# A minibinder against a Poribacteria PIN domain protein

The starting design is a 93-residue helical minibinder that lays its second helix across the target, a PIN domain-containing protein from a Poribacteria bacterium.

Target: MYLDTCCLNRLFDDQTQVRIRQETEAVKIILARFFTTQWKWVISTVLVNEVRKTPNKTLRAEMEILLDLADQNITVGAIETARAAHLESLGFKWLDALHIACAESGEADILLTTDDRMLRRAKRSYLQLRVRVENPYVWFQEVSEHEHTSFVRG

Starting design: GLAAKARAIKARYGPKLQELLRRYLGKNTKLLIPLMILAAFEIRVEFDELKRQARRQFGGGRARAIVADLDRAEEPALEPHQRAINAQVRVLQ

In silico complex, binder last:
């Protein structure tokens, strides 16, 4: 599973809006599950570089510690750059295309983003992608519904 | 009010930190550190919500004074988690 920069930044964002609070709660639970379950966390050098721009020193250091515990860190190379250029020709912004290319190179089943434009573009180009792109709150609600319907409660 | 809610945050998260230490200290530092960091983020989100409530409920100078009080209350609420995180990071290194 791969989370983009805006997805992780929900932890730093203003919680005034209900949507932002819902997305933040989903991101927090998902991050905890990387350490408490068998869920695989894929990150990239794109993501690390964006996190290093976080102004608050304490928040930056804590997020960098979490990133260092990820299962796989994809280094952007020629493969990812060429793939991102193709995705850009399909209408993705360059940075979003790099995130998708890294998620694909890491064999992530899903890329989570809070960027609605990226989500719409991914829906239009779904046959061209090797990773599902979804909102963290929507995806987590879907997972919770399946677990609830199939889960025996103690 | 908001001051009581701020005290309640500190009171809830102290026992949560002690439970994480009880379960994982000296047993699974790879799990303990990230869970303490995520708990610190929870505290920040709760204080951020209180500051937003203060700005919505009160005007100008009064809102700024209450937010300043909430900033001062946030530091000691976070400090036990930050100290425990730093201690465990040093153990790993």
């Amino acid at each position: 599973m791969y989370l983009d920069t805006c997805c992780l930044n929900r932890l730093f964002d203003d919680q005034t809006q209900v949507r932002i609070r819902q997305e933040t709660e989903a991101v927090k639970i998902i991050l905890a599950r990387f350490f408490t379950t068998q869920w695989k966390w894929v990150i990239s050098t794109v993501l690390v570089n964006e996190v290093r721009k976080t102004p608050n020193k304490t928040l930056r250091a804590e997020m960098e510690i979490l990133l260092d515990l990820a299962d796989q860190n994809i280094t952007v190379g020629a493969i990812e750059t060429a793939r991102a250029a193709h995705l850009e020709s399909l209408g993705f912004k360059w940075l979003d295309a790099l995130h998708i290319a890294c998620a694909e190179s890491g064999e992530a089943d899903i890329l989570l983003t809070t960027d609605d434009r990226m989500l719409r573009r991914a829906k239009r180009s779904y046959l061209q992608l090797r990773v599902r792109v979804e909102n963290p709150y929507v995806w987590f609600q879907e997972v919770s519904e399946h677990e609830h319907t199939s889960f025996v409660r103690g | 009010g908001l001051a009581a809610k701020a005290r309640a945050i500190k009171a809830r998260y102290g026992p949560k930190l002690q439970e994480l230490l009880r379960r994982y200290l000296g047993k699974n530092t790879k799990l303990l550190i990230p869970l303490m960091i995520l708990a610190a983020f929870e505290i920040r989100v709760e204080f951020d919500e209180l500051k937003r409530q203060a700005r919505r409920q009160f005007g100008g100078g009064r809102a700024r004074a209450i937010v300043a009080d909430l900033d001062r209350a946030e530091e000691p609420a976070l400090e036990p988690h930050q100290r425990a995180i730093n201690a465990q990071v040093r153990v790993l290194q």

The binder's Leu31, Pro34, Leu35, Ile37, Leu38 and Phe41 cover a largely hydrophobic surface running from target Phe35 to Phe12. Its Glu42, Arg44, Glu49 and Arg52 form salt bridges with target Lys28, Glu62, Arg21 and Asp14, respectively.

Every structure and binding effect described here is computed, not measured. Each round makes replacements in the template, the best design so far.

## Round 1

Q: E49Q replaces the binder glutamate paired with target Arg21. Is predicted binding better or worse?

A: Much better, and this becomes the template. Gln49 packs on target Gln15 and hydrogen-bonds to its backbone, while binder Arg44 gains a hydrogen bond to target Thr58. Shedding negative charge near target Asp13 and Asp14 may outweigh the lost salt bridge.

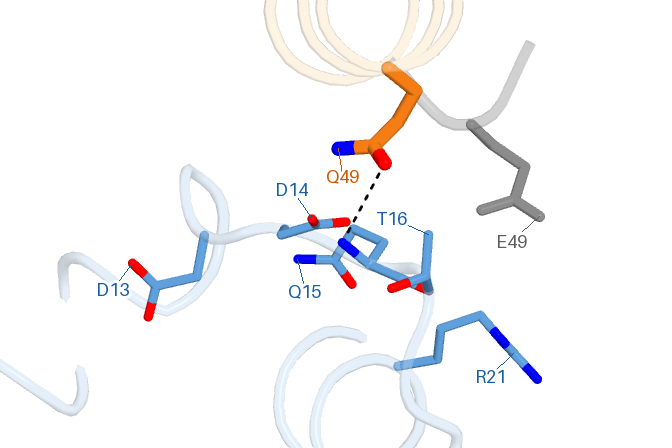
E49Q near target Gln15 and Arg21, with the old side chain gray, the new one orange and target residues blue. These views use one predicted model apiece and draw its polar contacts as dashes; the text goes by what most predictions agree on, which may be fewer bonds.

## Round 2

Q: Q82N shortens a third-helix residue that hydrogen-bonds to target Glu62. Does the variant gain or lose predicted affinity?

A: It loses a great deal. Asn82 hardly reaches Glu62, and binder Arg44 and Val89 let go of target Thr58 and Ile65. Other contacts form, however, so the cause is unclear.

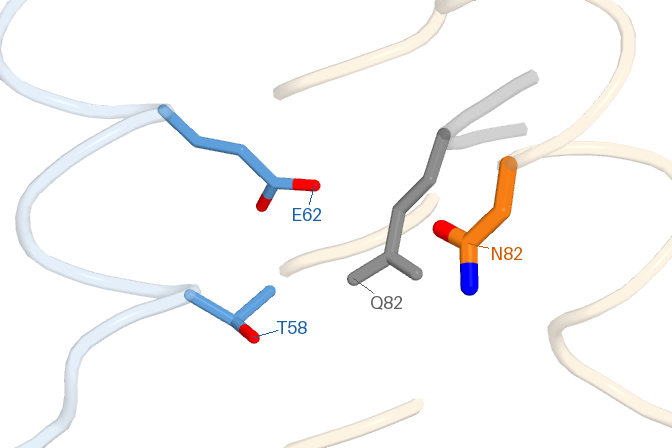
Q82N with target Thr58 and Glu62.

## Round 3

Q: In Y13K/P34T/L35Y/H81Y, binder Pro34 packs on target Phe35 and Leu69, Leu35 grazes target Thr36, and the other two make no steady contact. Would the design bind better or worse?

A: Much better, by prediction, and all four replacements enter the template. Thr34 packs on target Leu31, Phe35 and Leu66, and Tyr35 on Ala32. Binder Asn28 and Lys30 also engage target Phe35. Removing proline may let the helix settle differently, but no replacement can be credited alone.

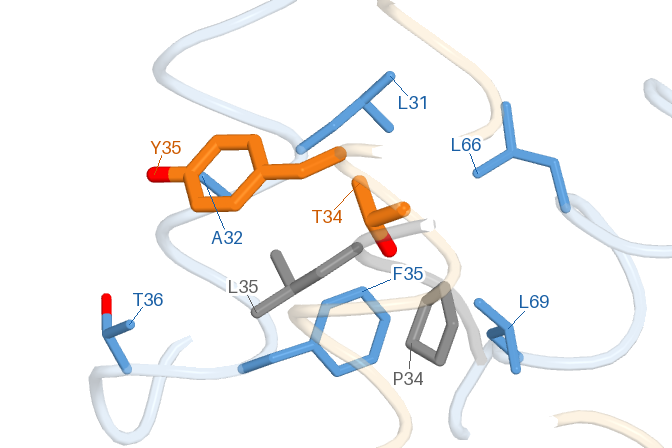
P34T/L35Y with target Leu31, Ala32, Phe35 and Leu66.

## Round 4

Q: N28P/L31F/I37D/R52I alters binder residues that respectively hydrogen-bond to target Phe35's backbone, pack around Phe35, pack against Ile65 and Leu66, and pair with Asp14. Does predicted binding improve?

A: No, it drops sharply, and no reliable pose emerges. Aspartate facing hydrophobic residues and target Glu62 is a plausible culprit, though proline and isoleucine also forfeit polar contacts.

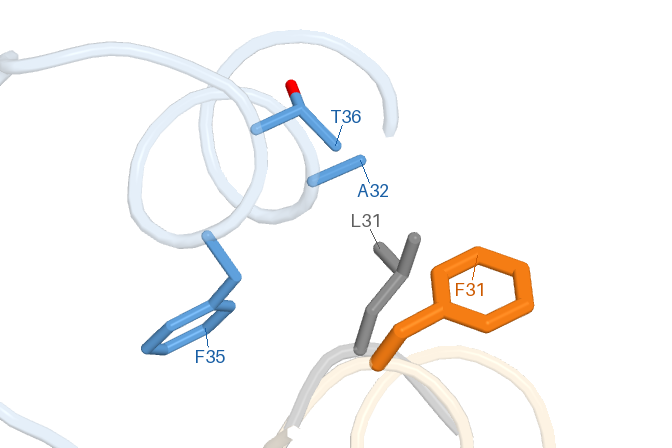
L31F laid onto the earlier design's pose, with target Ala32, Phe35 and Thr36.

## Round 5

Q: Y35L/A40P/Q49Y/R52H changes binder Tyr35 on target Ala32, Ala40 grazing Glu62, Gln49 now just brushing Asp14 and Gln15, and Arg52 paired with Asp14. Is affinity gained or lost?

A: Predicted affinity falls steeply, and the binder cannot be placed with confidence. A mid-helix proline could distort the main binding helix, and histidine probably weakens the salt bridge.

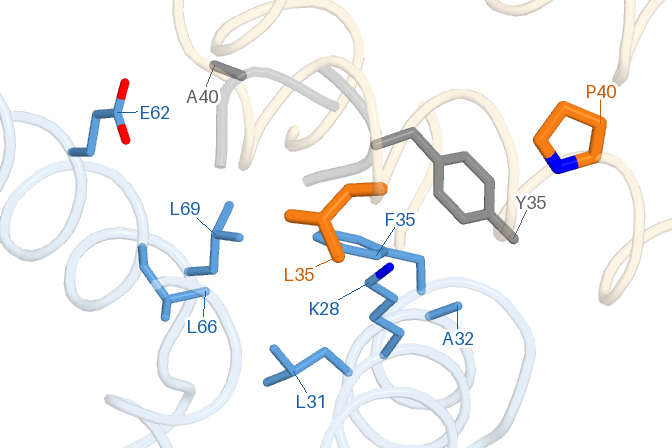
Y35L/A40P with target Ala32, Phe35 and Glu62.

## Round 6

Q: K10R/L31H/T34L/Y35L changes binder Lys10, away from the interface, and three residues around target Ala32 and Phe35. Would binding be better or worse?

A: Neither; it is predicted to be similar, so the template stays. His31 keeps target Phe35 and Thr36, Leu34 picks up Ala32, and Leu35 loses steady contact. Position 34 may be compensating for its neighbours.

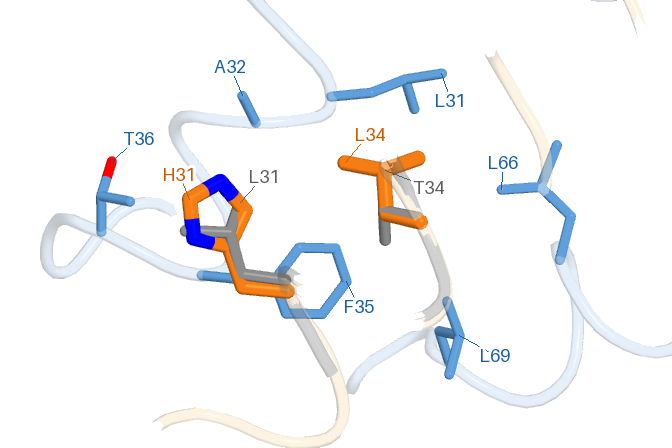
T34L/L31H with target Leu31, Ala32, Phe35 and Thr36.

## Round 7

Q: Q49N shortens the binder amide that brushes target Asp14 and Gln15. Does predicted binding rise or fall?

A: It stays about the same. Asn49 only grazes Asp14, suggesting that neutrality matters more here than a particular contact.

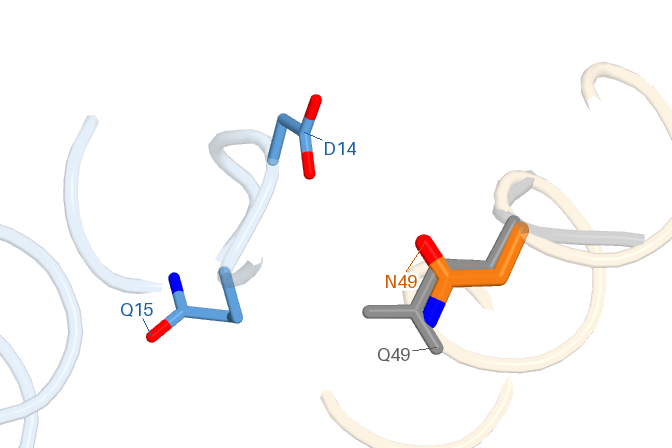
Q49N with target Asp14 and Gln15.

## Round 8

Q: L31F/I33V/L38I/I85E replaces binder Leu31 around target Phe35, Ile33 on Leu69, Leu38 on Leu11 and Lys28, and Ile85 on Ile65. Is affinity gained or lost?

A: Much is lost in the prediction. Val33 keeps its contact, but Phe31 leaves target Phe35, Ile38 leaves Leu11, and Glu85 sits near Glu62. Binder Arg44 also releases target Thr58 and Leu59. Charge repulsion and poorer packing may both contribute.

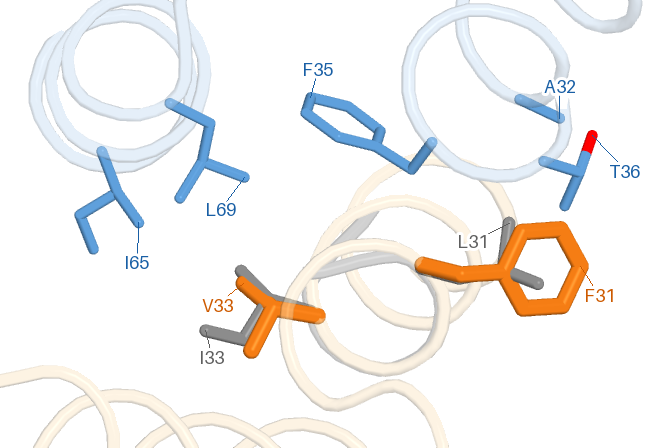
L31F/I33V with target Ala32, Phe35 and Leu69.

## Round 9

Q: K30A trims the binder lysine lying against target Phe35. Would the design bind better or worse?

A: Far worse, according to the model. Ala30 still touches Phe35, while binder Gln82 loses its hydrogen bond to target Glu62. Lysine's long hydrocarbon stem may cover the ring better, though the contacts alone do not explain so large a drop.

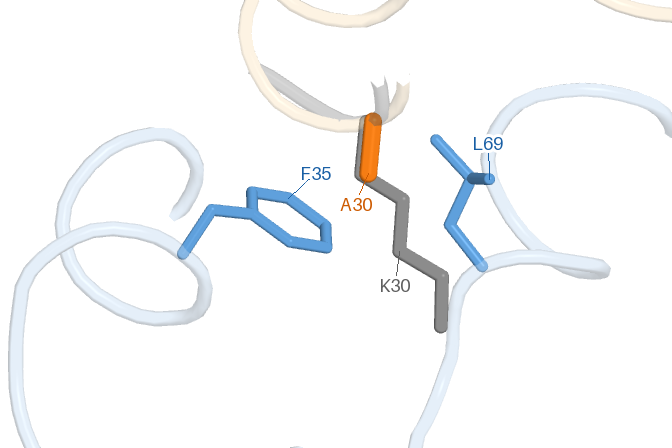
K30A with target Phe35 and Leu69.

## Round 10

Q: K30R/Y35L/E42K/L92Y changes binder Lys30 on target Phe35, Tyr35 on Ala32, Glu42 paired with Lys28, and Leu92 skimming Leu69. Does predicted binding improve?

A: It drops heavily, leaving no dependable pose. E42K is a likely suspect because it turns attraction to target Lys28 into repulsion, but it is not tested alone.

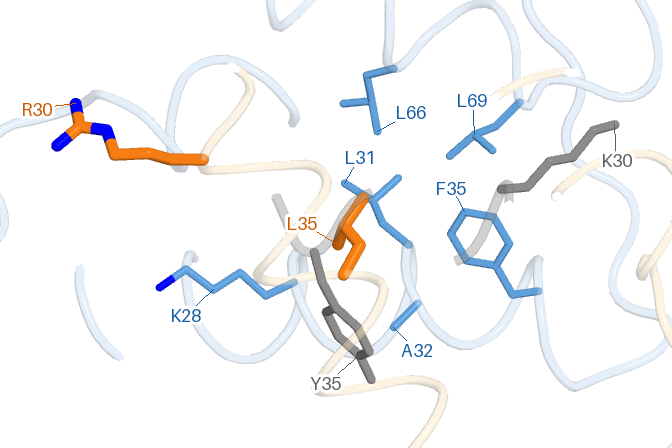
Y35L/K30R with target Lys28, Ala32 and Phe35.

## Round 11

Q: K30L/L31E/F41Y/R44L alters binder Lys30 and Leu31 on target Phe35, Phe41 among Leu11, Phe12, Leu59 and Met63, and Arg44 bonded to Thr58 and Glu62. Is affinity gained or lost?

A: A large loss is predicted, with the pose uncertain. Glutamate and tyrosine's hydroxyl bring polar groups to greasy surfaces, and leucine cannot make arginine's bonds. Any of these could hurt.

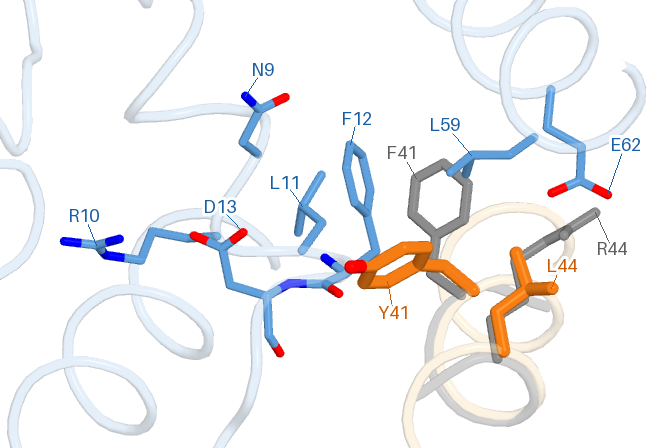
F41Y/R44L laid onto the earlier design's pose, with target Leu11, Phe12, Leu59 and Glu62.

## Round 12

Q: K30R alone replaces the binder lysine on target Phe35. Would binding be better or worse?

A: Neither; it is expected to be similar. Arg30 packs on Phe35 and also reaches target Leu69. Set beside alanine, this suggests that a long, positively charged side chain suits the position.

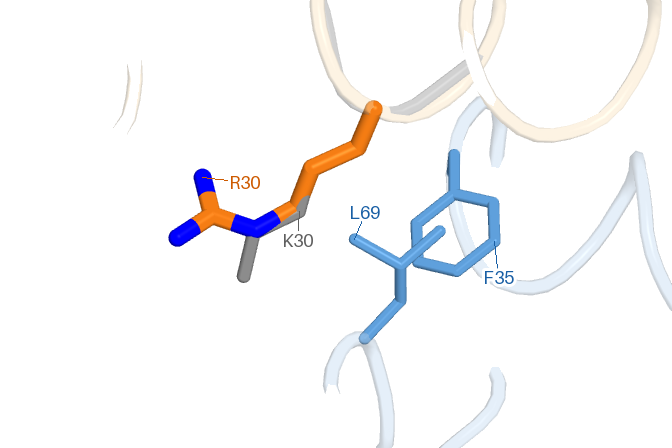
K30R with target Phe35 and Leu69.

## Round 13

Q: N86D adds a charge where the binder lightly touches target Ile65. Does predicted binding rise or fall?

A: It holds about level. Asp86 remains at the fringe, where water can probably still surround its charge.

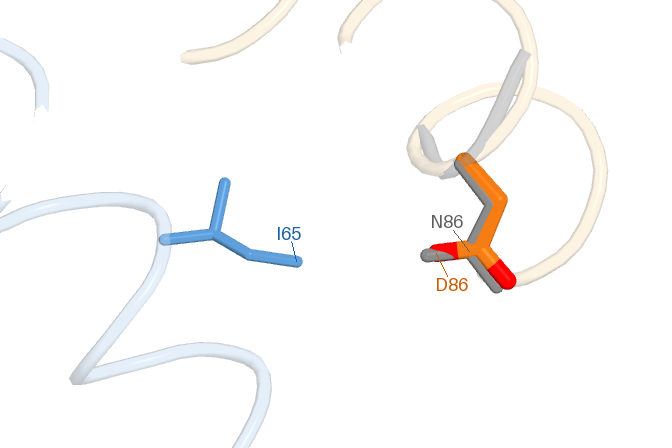
N86D with target Ile65.

## Round 14

Q: R62E reverses the charge of binder Arg62, which has no steady target contact. Is affinity gained or lost?

A: Neither; computed affinity is conserved. The new glutamate also stays clear of the target, which probably explains the tolerance.

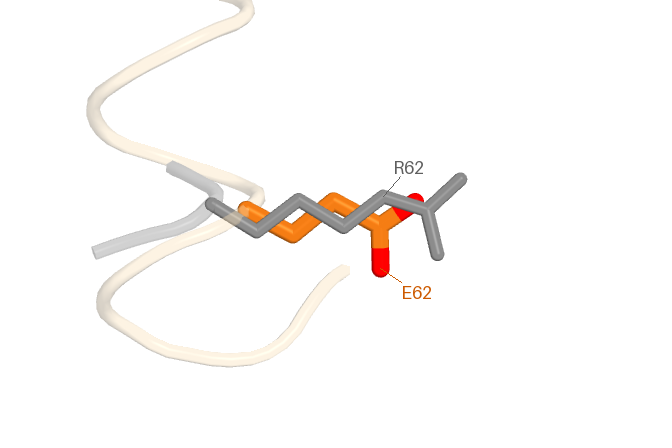
R62E, with no target residue close enough to be drawn.

## Round 15

Q: V45T adds a hydroxyl where the binder packs on target Phe12 and Gln15. Would binding be better or worse?

A: Much the same, by prediction. Thr45 keeps both contacts, presumably because it shares valine's branched shape and the site is partly polar.

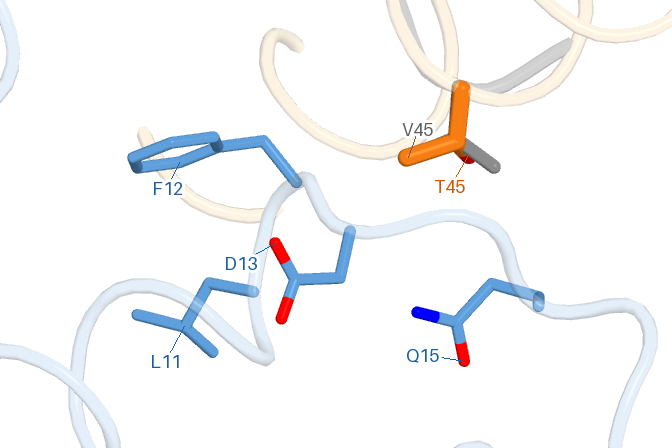
V45T with target Phe12 and Gln15.

## Round 16

Q: Q82S replaces the binder glutamine that hydrogen-bonds to target Glu62. Does predicted binding rise or fall?

A: It barely changes, although Ser82 makes no steady contact. The bond appears dispensable in this template, so its loss is a doubtful explanation for rounds 2 and 9.

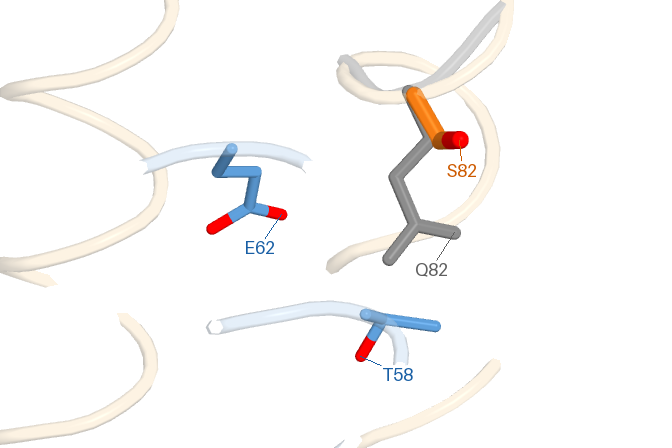
Q82S with target Thr58 and Glu62.

## Round 17

Q: T34M lengthens the binder residue against target Leu31, Phe35 and Leu66. Is affinity gained or lost?

A: Neither, in the model. Met34 adds target Ala32, while binder Ile37 and Glu42 lose packing on target Glu62 and Lys28. The extra bulk seems to trade contacts, as leucine may have done in round 6.

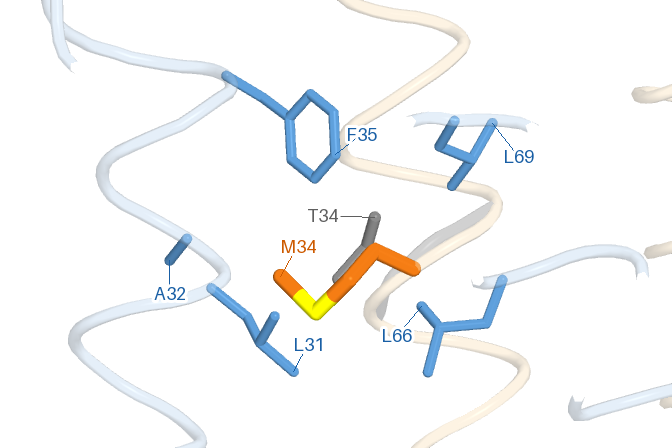
T34M with target Leu31, Ala32, Phe35 and Leu66.

## Round 18

Q: R44Y/Q49L/I85E/V89R changes binder Arg44, bonded to target Thr58 and Glu62, Gln49 near Gln15, and Ile85 and Val89 on Ile65. Would binding be better or worse?

A: Much worse in the prediction, with no convincing pose. Losing the salt bridge and putting charges against target Ile65 are plausible causes that cannot be separated here.

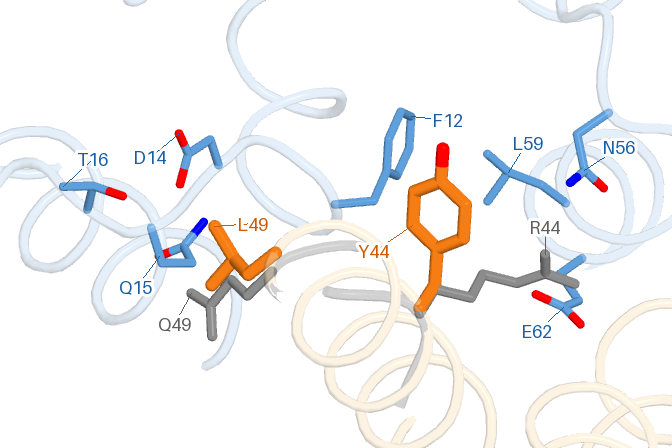
R44Y/Q49L laid onto the earlier design's pose, with target Gln15, Leu59 and Glu62.

## What this target wants

The best design is the round 3 template, Y13K/P34T/L35Y/E49Q/H81Y. It has a confidently modelled interface and is predicted to bind far better than the start.

Final design: GLAAKARAIKARKGPKLQELLRRYLGKNTKLLITYMILAAFEIRVEFDQLKRQARRQFGGGRARAIVADLDRAEEPALEPYQRAINAQVRVLQ

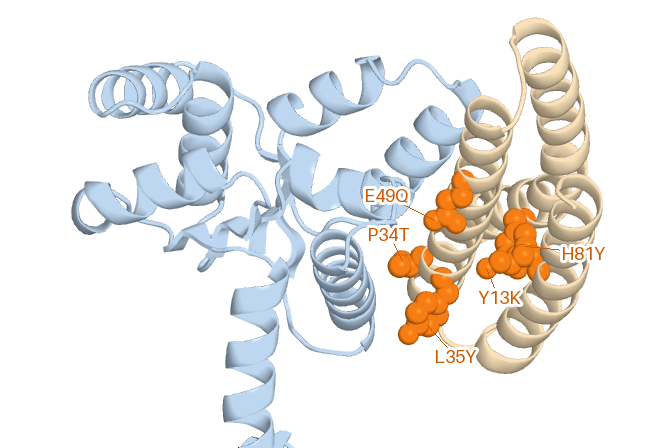
The whole final complex, target pale blue and binder pale orange, with side chains that differ from the start as orange spheres.

The predictions favor a hydrophobic stripe along the binder's second helix: Leu31 on target Phe35, Ile37 on Ile65 and Leu66, Leu38 on Leu11, and Phe41 against Phe12 and Leu59. Binder Ile85 and Val89 add cover over target Ile65. Complementary charges flank this stripe, with binder Glu42, Arg44 and Arg52 meeting target Lys28, Glu62 and Asp14. These positions change only in groups, so their individual importance is inferred.

Single replacements give firmer guidance: the predictions favor a neutral amide at binder position 49 and lysine or arginine at 30. Position 34 accepts threonine or methionine, 45 valine or threonine, and 82 glutamine or serine.

They disfavor glutamate at 49, alanine at 30 and, in the earlier template, asparagine at 82. More tentatively, they argue against mid-helix proline, charges within the hydrophobic stripe, and like charges facing target Lys28 or Glu62.